Substitutions in a minibinder against an HD-GYP domain-containing protein

The surface covered by the binder was a largely helical face of an HD-GYP domain-containing protein from Pseudomonadota. It comprised a stretch of nonpolar side chains, an acidic patch beside it and a histidine-bearing loop at one edge. The binder, a helical chain of 67 residues, lay across it with its second and third helices. All structures and effects described here came from computation, and none from experiment.

Target sequence: MQGVAPLIRAHHERWDGQGFPDGLRGTAIPLGARILAVADAYEDLRNGRIDGQALSPLDARRAVLAGRGSLFDPGVVDAFASLFSTAPPKP

Starting binder: SEIERVFRRGLRALQAAPSIEEAIREAIYFLRELRKILKKNGGGSSPEDTRRLVRFYFRRMLREIFP

The two are predicted to dock like this:
């Protein structure tokens, strides 16, 4: 159980170490998990949560940006933000 | 199946991504396409059921990328 379980567990970790199960922080969280956390959060917000409305692209983007340095890796968030700076997202 | 085709395409795209930016773009696309298929095949499934299945395939993707 060397590579898979840590990645699945790390998906719920927060960049700032306040997550679970292990409280991993920073680069201890595998890069792939850091990337997918941002993508998952964005799409989840765009498609509506259990209790709410689907957010617009702008509002969903703002919510992801608000987690920079807390929920999400700052570098990954910055790369995410660059997707929307000058060109429309691909379909 | 259609889900498996989307999953394999997403996996290849993420593995081949040359940058974090492109990996994020491919991850977003994968999740969006997966939701389309699950909504179509669900035929009136609840949003919670769709979200649960999306999370299942998302976790499977993590397992395949980082064995």
């Amino acid at each position: 159980m060397q590579g898979v379980a840590p990645l699945i567990r790390a998906h719920h970790e927060r960049w700032d170490g306040q997550g679970f199960p292990d409280g991993l922080r920073g680069t201890a969280i595998p890069l792939g998990a850091r990337i997918l956390a941002v993508a998952d959060a964005y799409e989840d917000l765009r498609n509506g949560r259990i209790d709410g409305q689907a957010l617009s692209p702008l509002d969903a983007r703002r919510a992801v940006l608000a987690g920079r340095g807390s929920l999400f890796d700052p570098g990954v968030v910055d790369a995410f933000a660059s997707l929307f700076s000058t060109a429309p997202p691909k379909p | 199946s259609e889900i498996e085709r989307v999953f394999r395409r997403g996996l290849r795209a993420l593995q081949a991504a040359p940058s974090i930016e492109e990996a994020i773009r491919e991850a977003i696309y994968f999740l969006r396409e997966l939701r389309k298929i699950l909504k179509k095949n669900g035929g009136g499934s609840s949003p919670e059921d769709t979200r649960r299945l999306v999370r299942f395939y998302f976790r499977r993707m993590l397992r395949e990328i980082f064995p």

Each mutant was built on the baseline, meaning the best design up to that point, and compared with it. All substitutions were in the binder.

For p.Lys36Arg/p.Arg55Tyr, the model expected binding to hold. Binder position 36, in the second helix, made no lasting contact as either lysine or arginine. In the third helix, Tyr55 reached Ile8 in the target's loop, which Arg55 had not done, but this brought no evident benefit. The starting design remained the baseline.

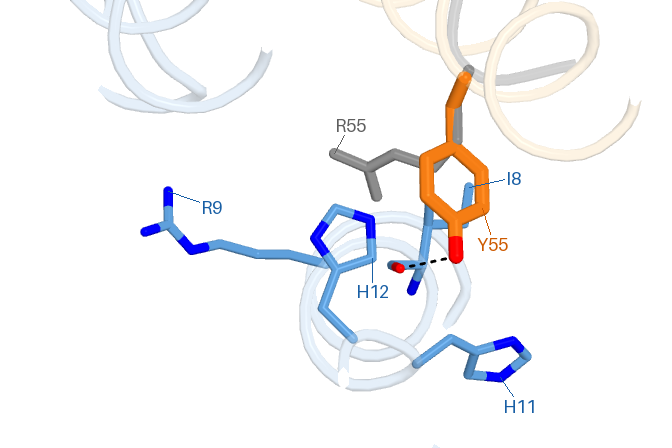
The p.Arg55Tyr site near target Ile8, Arg9, His11 and His12, with the old side chain in gray, the new one in orange and target residues in blue. Each close-up shows one of several predicted models, with close polar atoms joined by dashes; the text goes by what most predictions agree on, which may be fewer bonds.

Once p.Ala27Ile/p.Leu31His was made, the predicted interaction with the target was undermined, and the pair was dropped. In the second helix, Ile27 rested on target Ala39, which alanine had only grazed. However, binder Leu31 had covered target Ala39, Asp40 and Glu43, and histidine kept only Glu43. The polar ring was probably a poorer fit there than a flexible nonpolar chain, although binder Glu21 also lost its hydrogen bond to target Ser82.

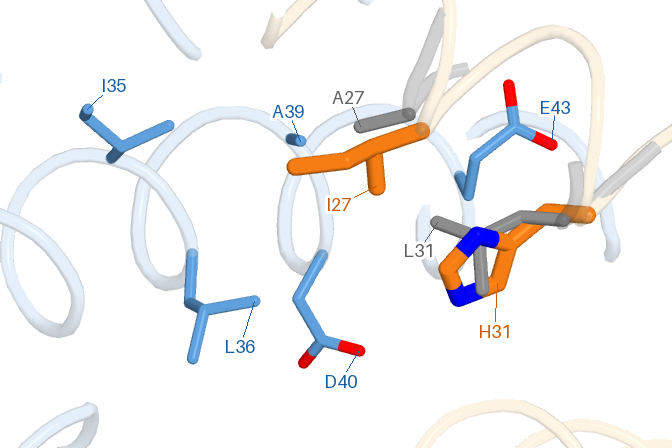
The p.Ala27Ile and p.Leu31His sites with target Ile35, Leu36, Ala39, Asp40 and Glu43.

When p.Leu14Gln/p.Glu48Tyr/p.Arg51Leu/p.Pro67Gln was applied to the binder, computed binding stayed about flat. Gln14, in the first helix, hydrogen-bonded to the backbone of target Gly32 and met Ile35. Leu51 removed a positive charge near target Arg49 and lay against His11 and Asp40, while Tyr48 and Gln67 contributed little contact. The binder also shifted, losing its hold on target Ser82 and part of its contact with Glu43. Gains and losses may have cancelled, and the baseline was unchanged.

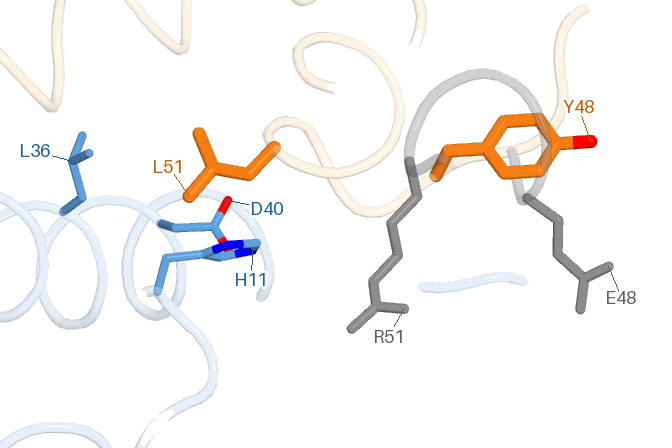
The p.Arg51Leu and p.Glu48Tyr sites with target His11, Leu36 and Asp40, the old binder laid onto the new pose.

For p.Leu31Met/p.Phe58Ala, the model expected binding to rise, and this mutant became the baseline. Binder Met31 kept the leucine's contacts with target Ala39, Asp40 and Glu43 and added Leu36. In the third helix, Phe58 had lain against target His11, Leu36 and Asp40, whereas alanine only brushed Leu36. Flexible methionine may have used room vacated by the ring, letting the helices settle more closely, but neither substitution was tested alone.

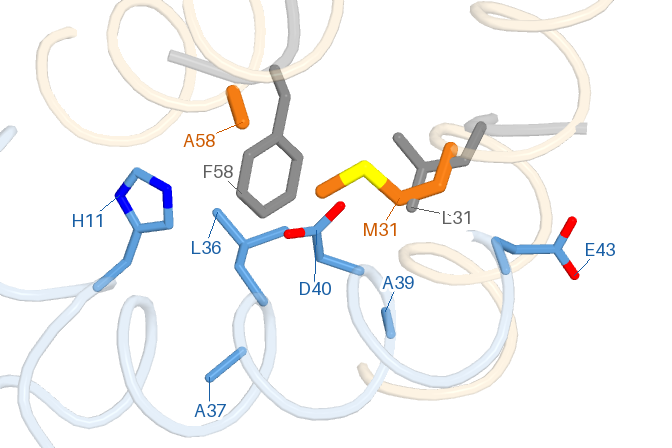
The p.Leu31Met and p.Phe58Ala sites with target His11, Leu36, Ala39, Asp40 and Glu43.

Once p.Ile24Leu/p.Ile28Asn was made, the predicted interaction was severely undermined, and the model could not place the binder reliably. Binder Ile24 had nestled among target Ile35, Val76, Ala79, Phe80 and Leu83, with Ile28 one turn along against Ala39, Tyr42, Glu43 and Phe80. Asparagine's short, polar side chain seemed ill suited to that mostly nonpolar bed, though leucine's different branching could also have mattered. Both isoleucines stayed.

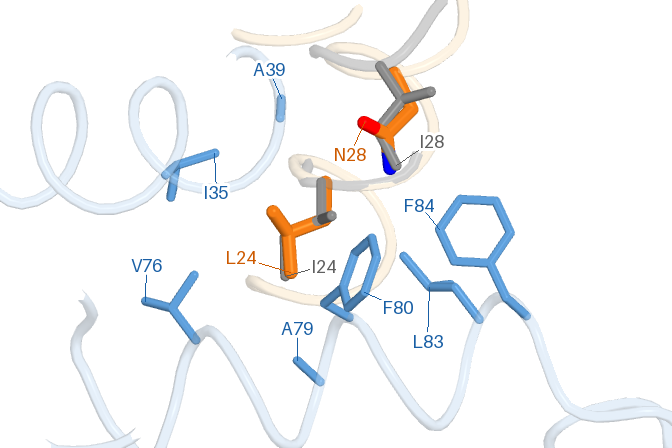
The p.Ile24Leu and p.Ile28Asn sites with target Ile35, Ala39, Val76, Ala79, Phe80 and Leu83.

When p.Arg32Ile/p.Phe66Ala was applied, computed binding went down, so neither substitution was kept. Binder Ile32 still touched target Glu43 but gave up the arginine's salt bridge to it and a hydrogen bond to the backbone of Lys90. In the binder's terminal loop, Ala66 retained target Leu7 but lost Gly32. These losses apparently outweighed any relief from removing a positive charge near target Arg46.

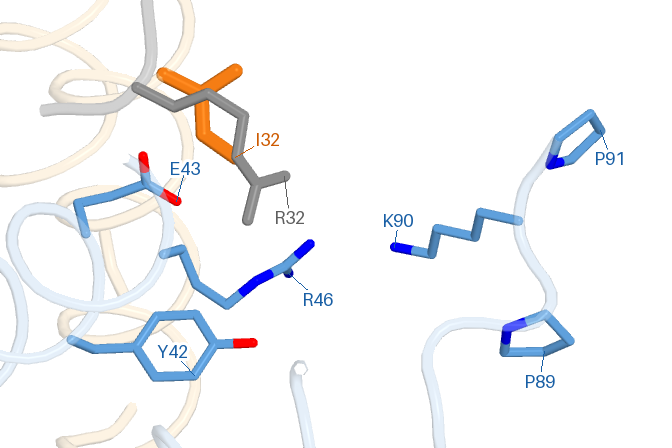
The p.Arg32Ile site with target Tyr42, Glu43, Arg46 and Lys90.

For p.Glu21Lys/p.Ala27Leu/p.Val54Ile/p.Arg55Ile, the model expected binding to rise, and all four were carried forward. Binder Lys21 lay along target Ser82 and Leu83, where glutamate had touched Ala79. Leu27 turned alanine's glancing contacts into firm ones with target Leu36 and Ala39. Ile55 met target Asp40 in place of His12, and Ile54 had no regular partner. Elsewhere, binder Arg51 gained a salt bridge to target Asp40 as Arg35 lost one, and Phe66 reached target Leu31 and Ile35. Fuller nonpolar packing was a plausible cause, but the credit could not be divided.

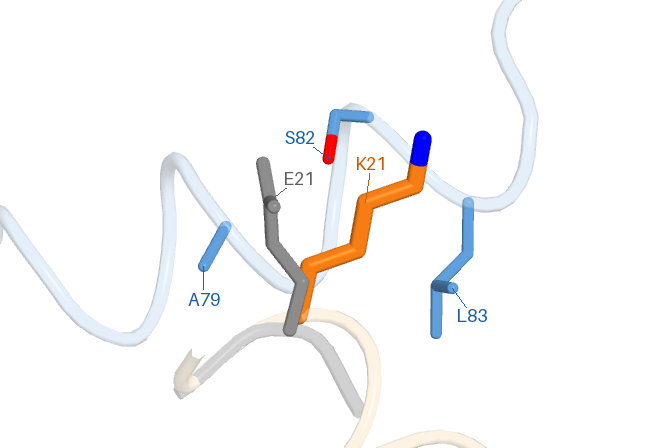
The p.Glu21Lys site with target Ala79, Ser82 and Leu83.

Once p.Arg35Leu/p.Arg59Tyr was made, the predicted interaction was weakened, and the baseline stood. Binder Leu35 could not reproduce the arginine's salt bridge to target Glu43 and scarcely reached Asn47. Tyr59 hydrogen-bonded to the backbone of target Gly3 and spread over Val4, Leu7 and Ile8, but left Leu36. Wider contact near the target's amino terminus apparently did not repay what the arginines had provided.

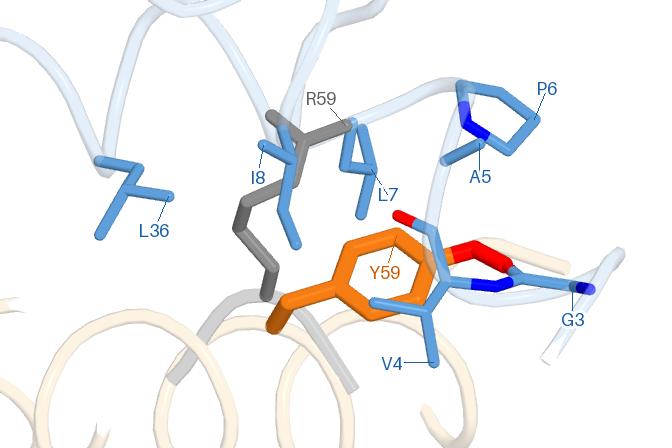
The p.Arg59Tyr site with target Gly3, Val4, Leu7, Ile8 and Leu36.

When p.Ile28Glu/p.Arg59Gln was applied, computed binding went down sharply, and the mutant was set aside. Binder Glu28 lost the isoleucine's contact with target Ala39 and, while touching Tyr42, put a negative charge beside Glu43. Gln59 kept target Leu36 and exchanged Leu7 for Ile8. Charge repulsion at a formerly nonpolar position was the likelier explanation.

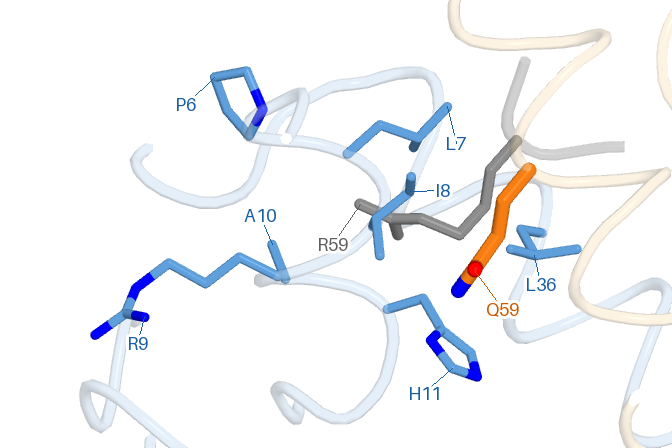
The p.Arg59Gln site with target Leu7, Ile8, His11 and Leu36.

For p.Leu27Trp/p.Arg59Val, the model expected binding to fall steeply and found no dependable arrangement of the complex. Binder Leu27 had fitted against target Leu36 and Ala39, where tryptophan may have been too large. Valine, short and unfavorable in helices, was also unlikely to match the reach of Arg59 toward target Leu7 and Leu36. Neither was retained.

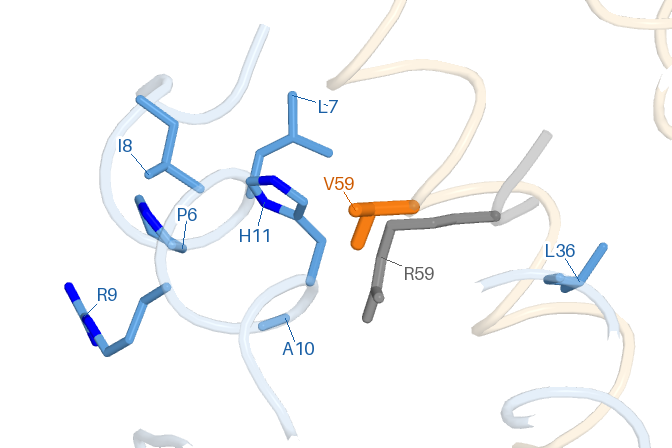
The p.Arg59Val site with target Leu7, Ile8, His11 and Leu36.

Once p.Ile20Asp/p.Ala58Ile was made, the predicted interaction was badly undermined, leaving the binder's position uncertain and the baseline in place. Binder Ile20 had covered target Ile35, Val76 and Ala79, a nonpolar patch on which aspartate would be costly to bury. Isoleucine at 58 might have crowded target Leu36, but the starting design had accommodated phenylalanine there, so size alone was an incomplete explanation.

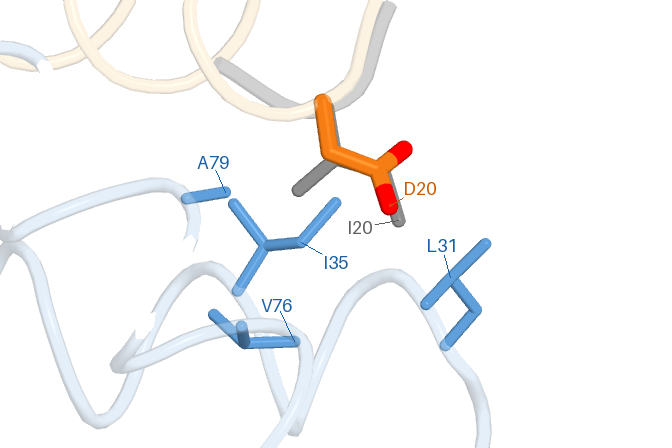
The p.Ile20Asp site with target Leu31, Ile35, Val76 and Ala79, the mutant laid onto the earlier pose.

When p.Ile28Glu/p.Leu62Tyr was applied, computed binding dropped greatly, and no trustworthy complex emerged. Glutamate again replaced the binder isoleucine that met target Ala39 and Glu43. Binder Leu62 had sat against target Gly32 and Leu36, possibly too close for a tyrosine ring. Both mutants carrying Glu28 had now fared very poorly, which cast suspicion on it without clearing Tyr62. The pair was discarded.

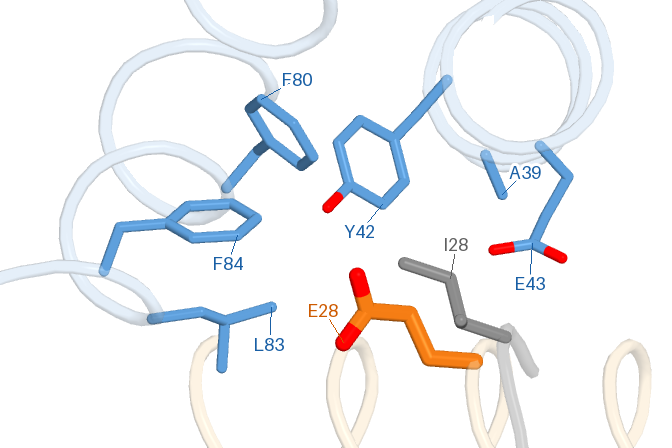
The p.Ile28Glu site with target Ala39, Tyr42, Glu43 and Phe80, the mutant laid onto the earlier pose.

For p.Arg52Glu/p.Ile65Val, the model expected binding to rise, and the mutant became the baseline. Arg52, in the binder's third helix, had lacked a regular partner, whereas glutamate formed a salt bridge with Arg9 in the target's loop. Binder position 65 stayed clear of the target with either side chain, and Ala58 settled onto target Leu36. The new charge pair was the most direct explanation, although an indirect effect of Val65 remained possible.

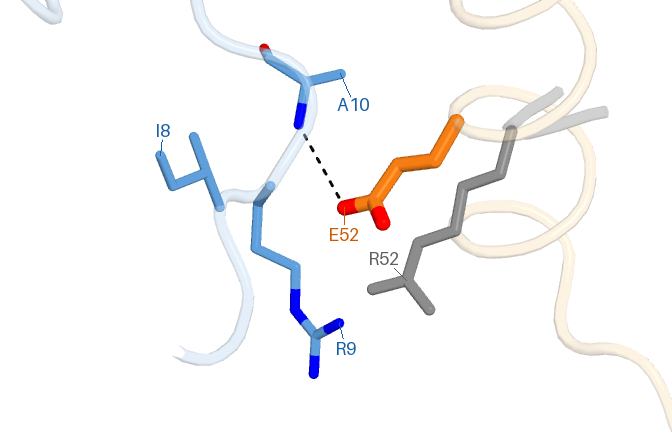
The p.Arg52Glu site with target Ile8, Arg9 and Ala10.

Once p.Glu52Gln/p.Arg59Thr was made, the predicted interaction was weakened, and both were rejected. Binder Gln52, similar in shape to glutamate but uncharged, no longer engaged target Arg9. In this baseline, binder Arg59 had hydrogen-bonded to the backbone of target His11 and leaned on Leu36, and threonine traded both for Val4, Leu7 and Ile8. The result fitted a useful role for the salt bridge without isolating it.

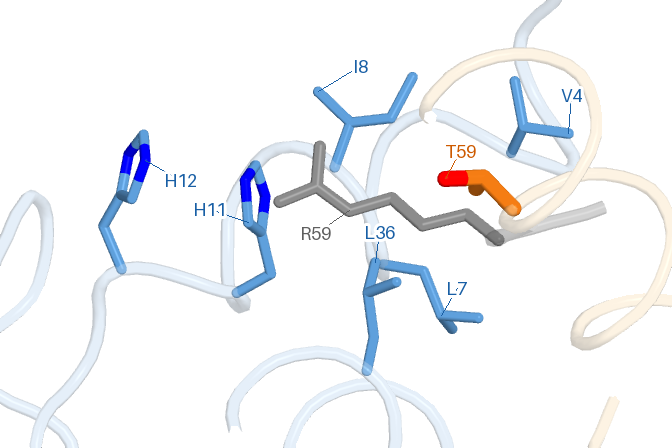
The p.Arg59Thr site with target Val4, Leu7, Ile8, His11 and Leu36.

When p.Ile20Glu/p.Lys21Arg/p.Ile54Val/p.Ile55His was applied, computed binding went far down, and the baseline was kept. Binder Arg21 hydrogen-bonded to target Ser82, His55 did so to His11 and Asp40, and Val54 remained out of contact. However, Glu20 lost the isoleucine's grip on target Ile35 and only skimmed Ala79. Binder Leu27 also parted from target Leu36, and Met31 from Ala39 and Asp40. New hydrogen bonds seemed a poor exchange for packing along the second helix.

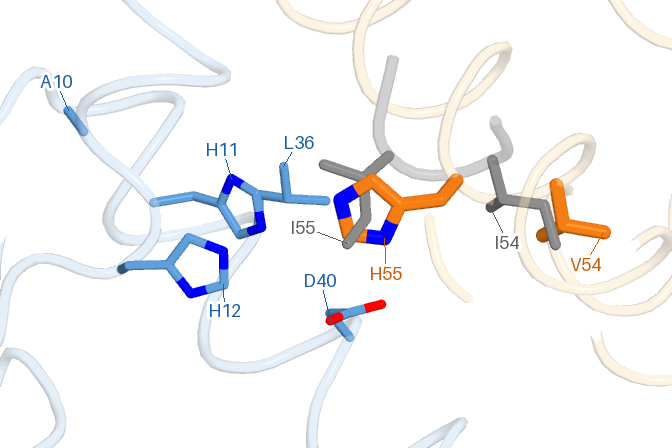
The p.Ile55His and p.Ile54Val sites with target Ala10, His11, His12, Leu36 and Asp40.

For p.Lys21Leu/p.Ala58Leu, the model expected binding to fall heavily and could not settle on a placement. Binder Lys21 had run along target Ser82 and Leu83, and Ala58 had sat directly against Leu36. Like Ile58 earlier, Leu58 may have obstructed the packing that had developed around alanine, though the loss of Lys21 could have contributed. The mutant went no further.

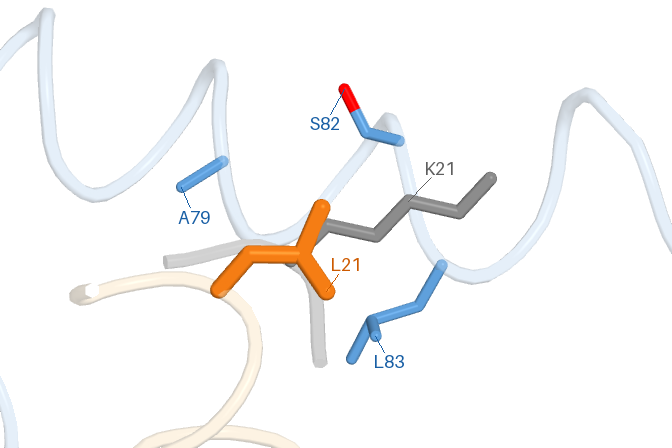
The p.Lys21Leu site with target Ala79, Ser82 and Leu83.

Once p.Glu48Leu/p.Phe66Glu was made, the predicted interaction was greatly undermined, and the pair was not adopted. Binder Leu48 gained target Ile50, where glutamate had made only faint contacts with Arg9 and Arg49. Binder Phe66 had covered target Leu31, Gly32 and Ile35, but Glu66 merely grazed Gly32. Uncovering that nonpolar patch probably cost much more than Leu48 returned.

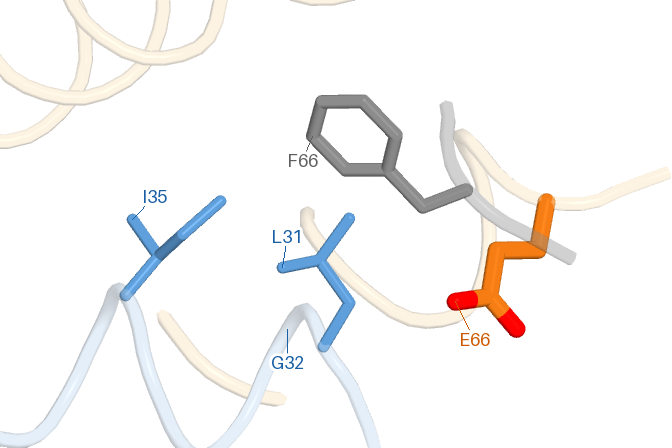
The p.Phe66Glu site with target Leu31, Gly32 and Ile35.

When p.Ile20Phe/p.Ile24Gln/p.Arg32Tyr/p.Phe66Val was applied, computed binding went down steeply, with no credible docking of the binder. The mutant put a bulky ring where Ile20 had met target Ile35 and Ala79, and a polar amide where Ile24 had met Ala79, Phe80 and Leu83. It also removed the Arg32 salt bridge to target Glu43 and shrank the side chain covering target Leu31, Gly32 and Ile35. Any of these could have been responsible, and none was kept.

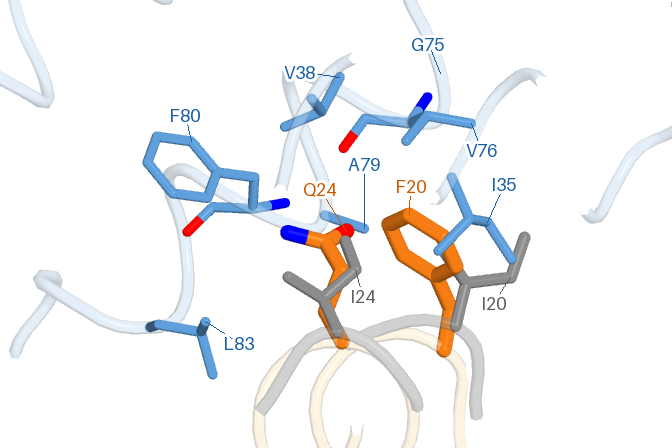
The p.Ile20Phe and p.Ile24Gln sites with target Ile35, Val76, Ala79, Phe80 and Leu83, the mutant laid onto the earlier pose.

For p.Arg25Asn/p.Arg59Lys/p.Leu62Ile/p.Phe66Leu, the model expected binding to fall a long way, and the baseline stayed. Binder Asn25 still touched target Leu83, and Ile62 kept Gly32 and Leu36 while adding Leu7. Lys59 remained beside target His11 but lacked the arginine's backbone hydrogen bond. Leu66 lost target Leu31 and hardly reached Gly32 or Ile35. Those last two changes suggested that keeping charge or nonpolar character was not enough without the original shape.

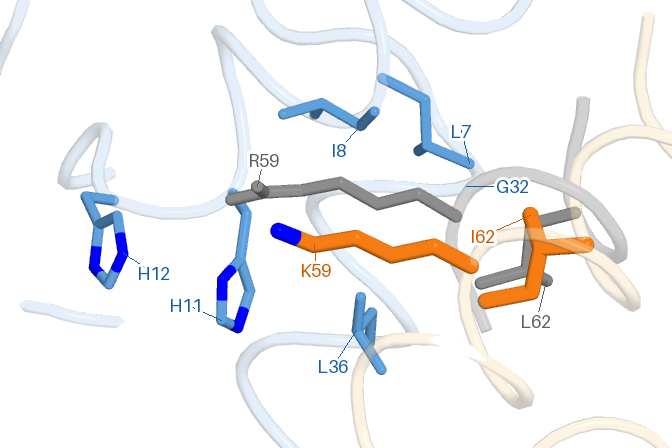
The p.Arg59Lys and p.Leu62Ile sites with target Leu7, Ile8, His11, Gly32 and Leu36.

The best design overall carried p.Glu21Lys/p.Ala27Leu/p.Leu31Met/p.Arg52Glu/p.Val54Ile/p.Arg55Ile/p.Phe58Ala/p.Ile65Val. It was predicted to bind far better than the starting design, with a confidently modelled interface.

Final binder: SEIERVFRRGLRALQAAPSIKEAIRELIYFMRELRKILKKNGGGSSPEDTRELIIFYARRMLREVFP

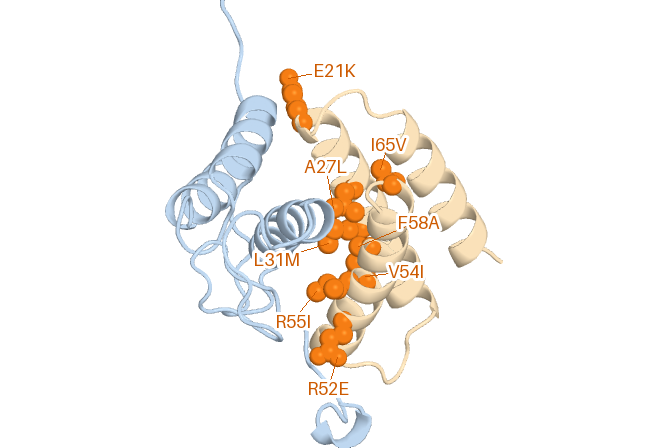
The whole final complex, with the target in pale blue, the binder in pale orange and side chains that differ from the start as orange spheres.

Taken together, the predictions favored a nonpolar stripe along the binder's second helix. Ile20 and Ile24 covered target Ile35, Ala79, Phe80 and Leu83, while Leu27, Ile28 and Met31 covered the surface around target Leu36, Ala39 and Tyr42. Further along the binder, they favored a small Ala58 and a leucine at 62 against target Leu36, Ile55 by Ala10 and Asp40, and an aromatic Phe66 over target Leu31, Gly32 and Ile35. Around this core they favored matched charges, with binder Arg32 facing target Glu43, Arg51 facing Asp40 and Glu52 facing Arg9. Long basic side chains also suited binder positions 21, 35 and 59, near target Leu83, Asn47 and the His11 backbone respectively.

The predictions disfavored mutants with polar or acidic side chains at binder positions 20, 24 or 28, tryptophan at 27, histidine at 31, branched side chains at 58, or any tested replacement of Arg59 or Phe66. Because substitutions always came in groups, these preferences were inferred from combinations and were best supported where they recurred.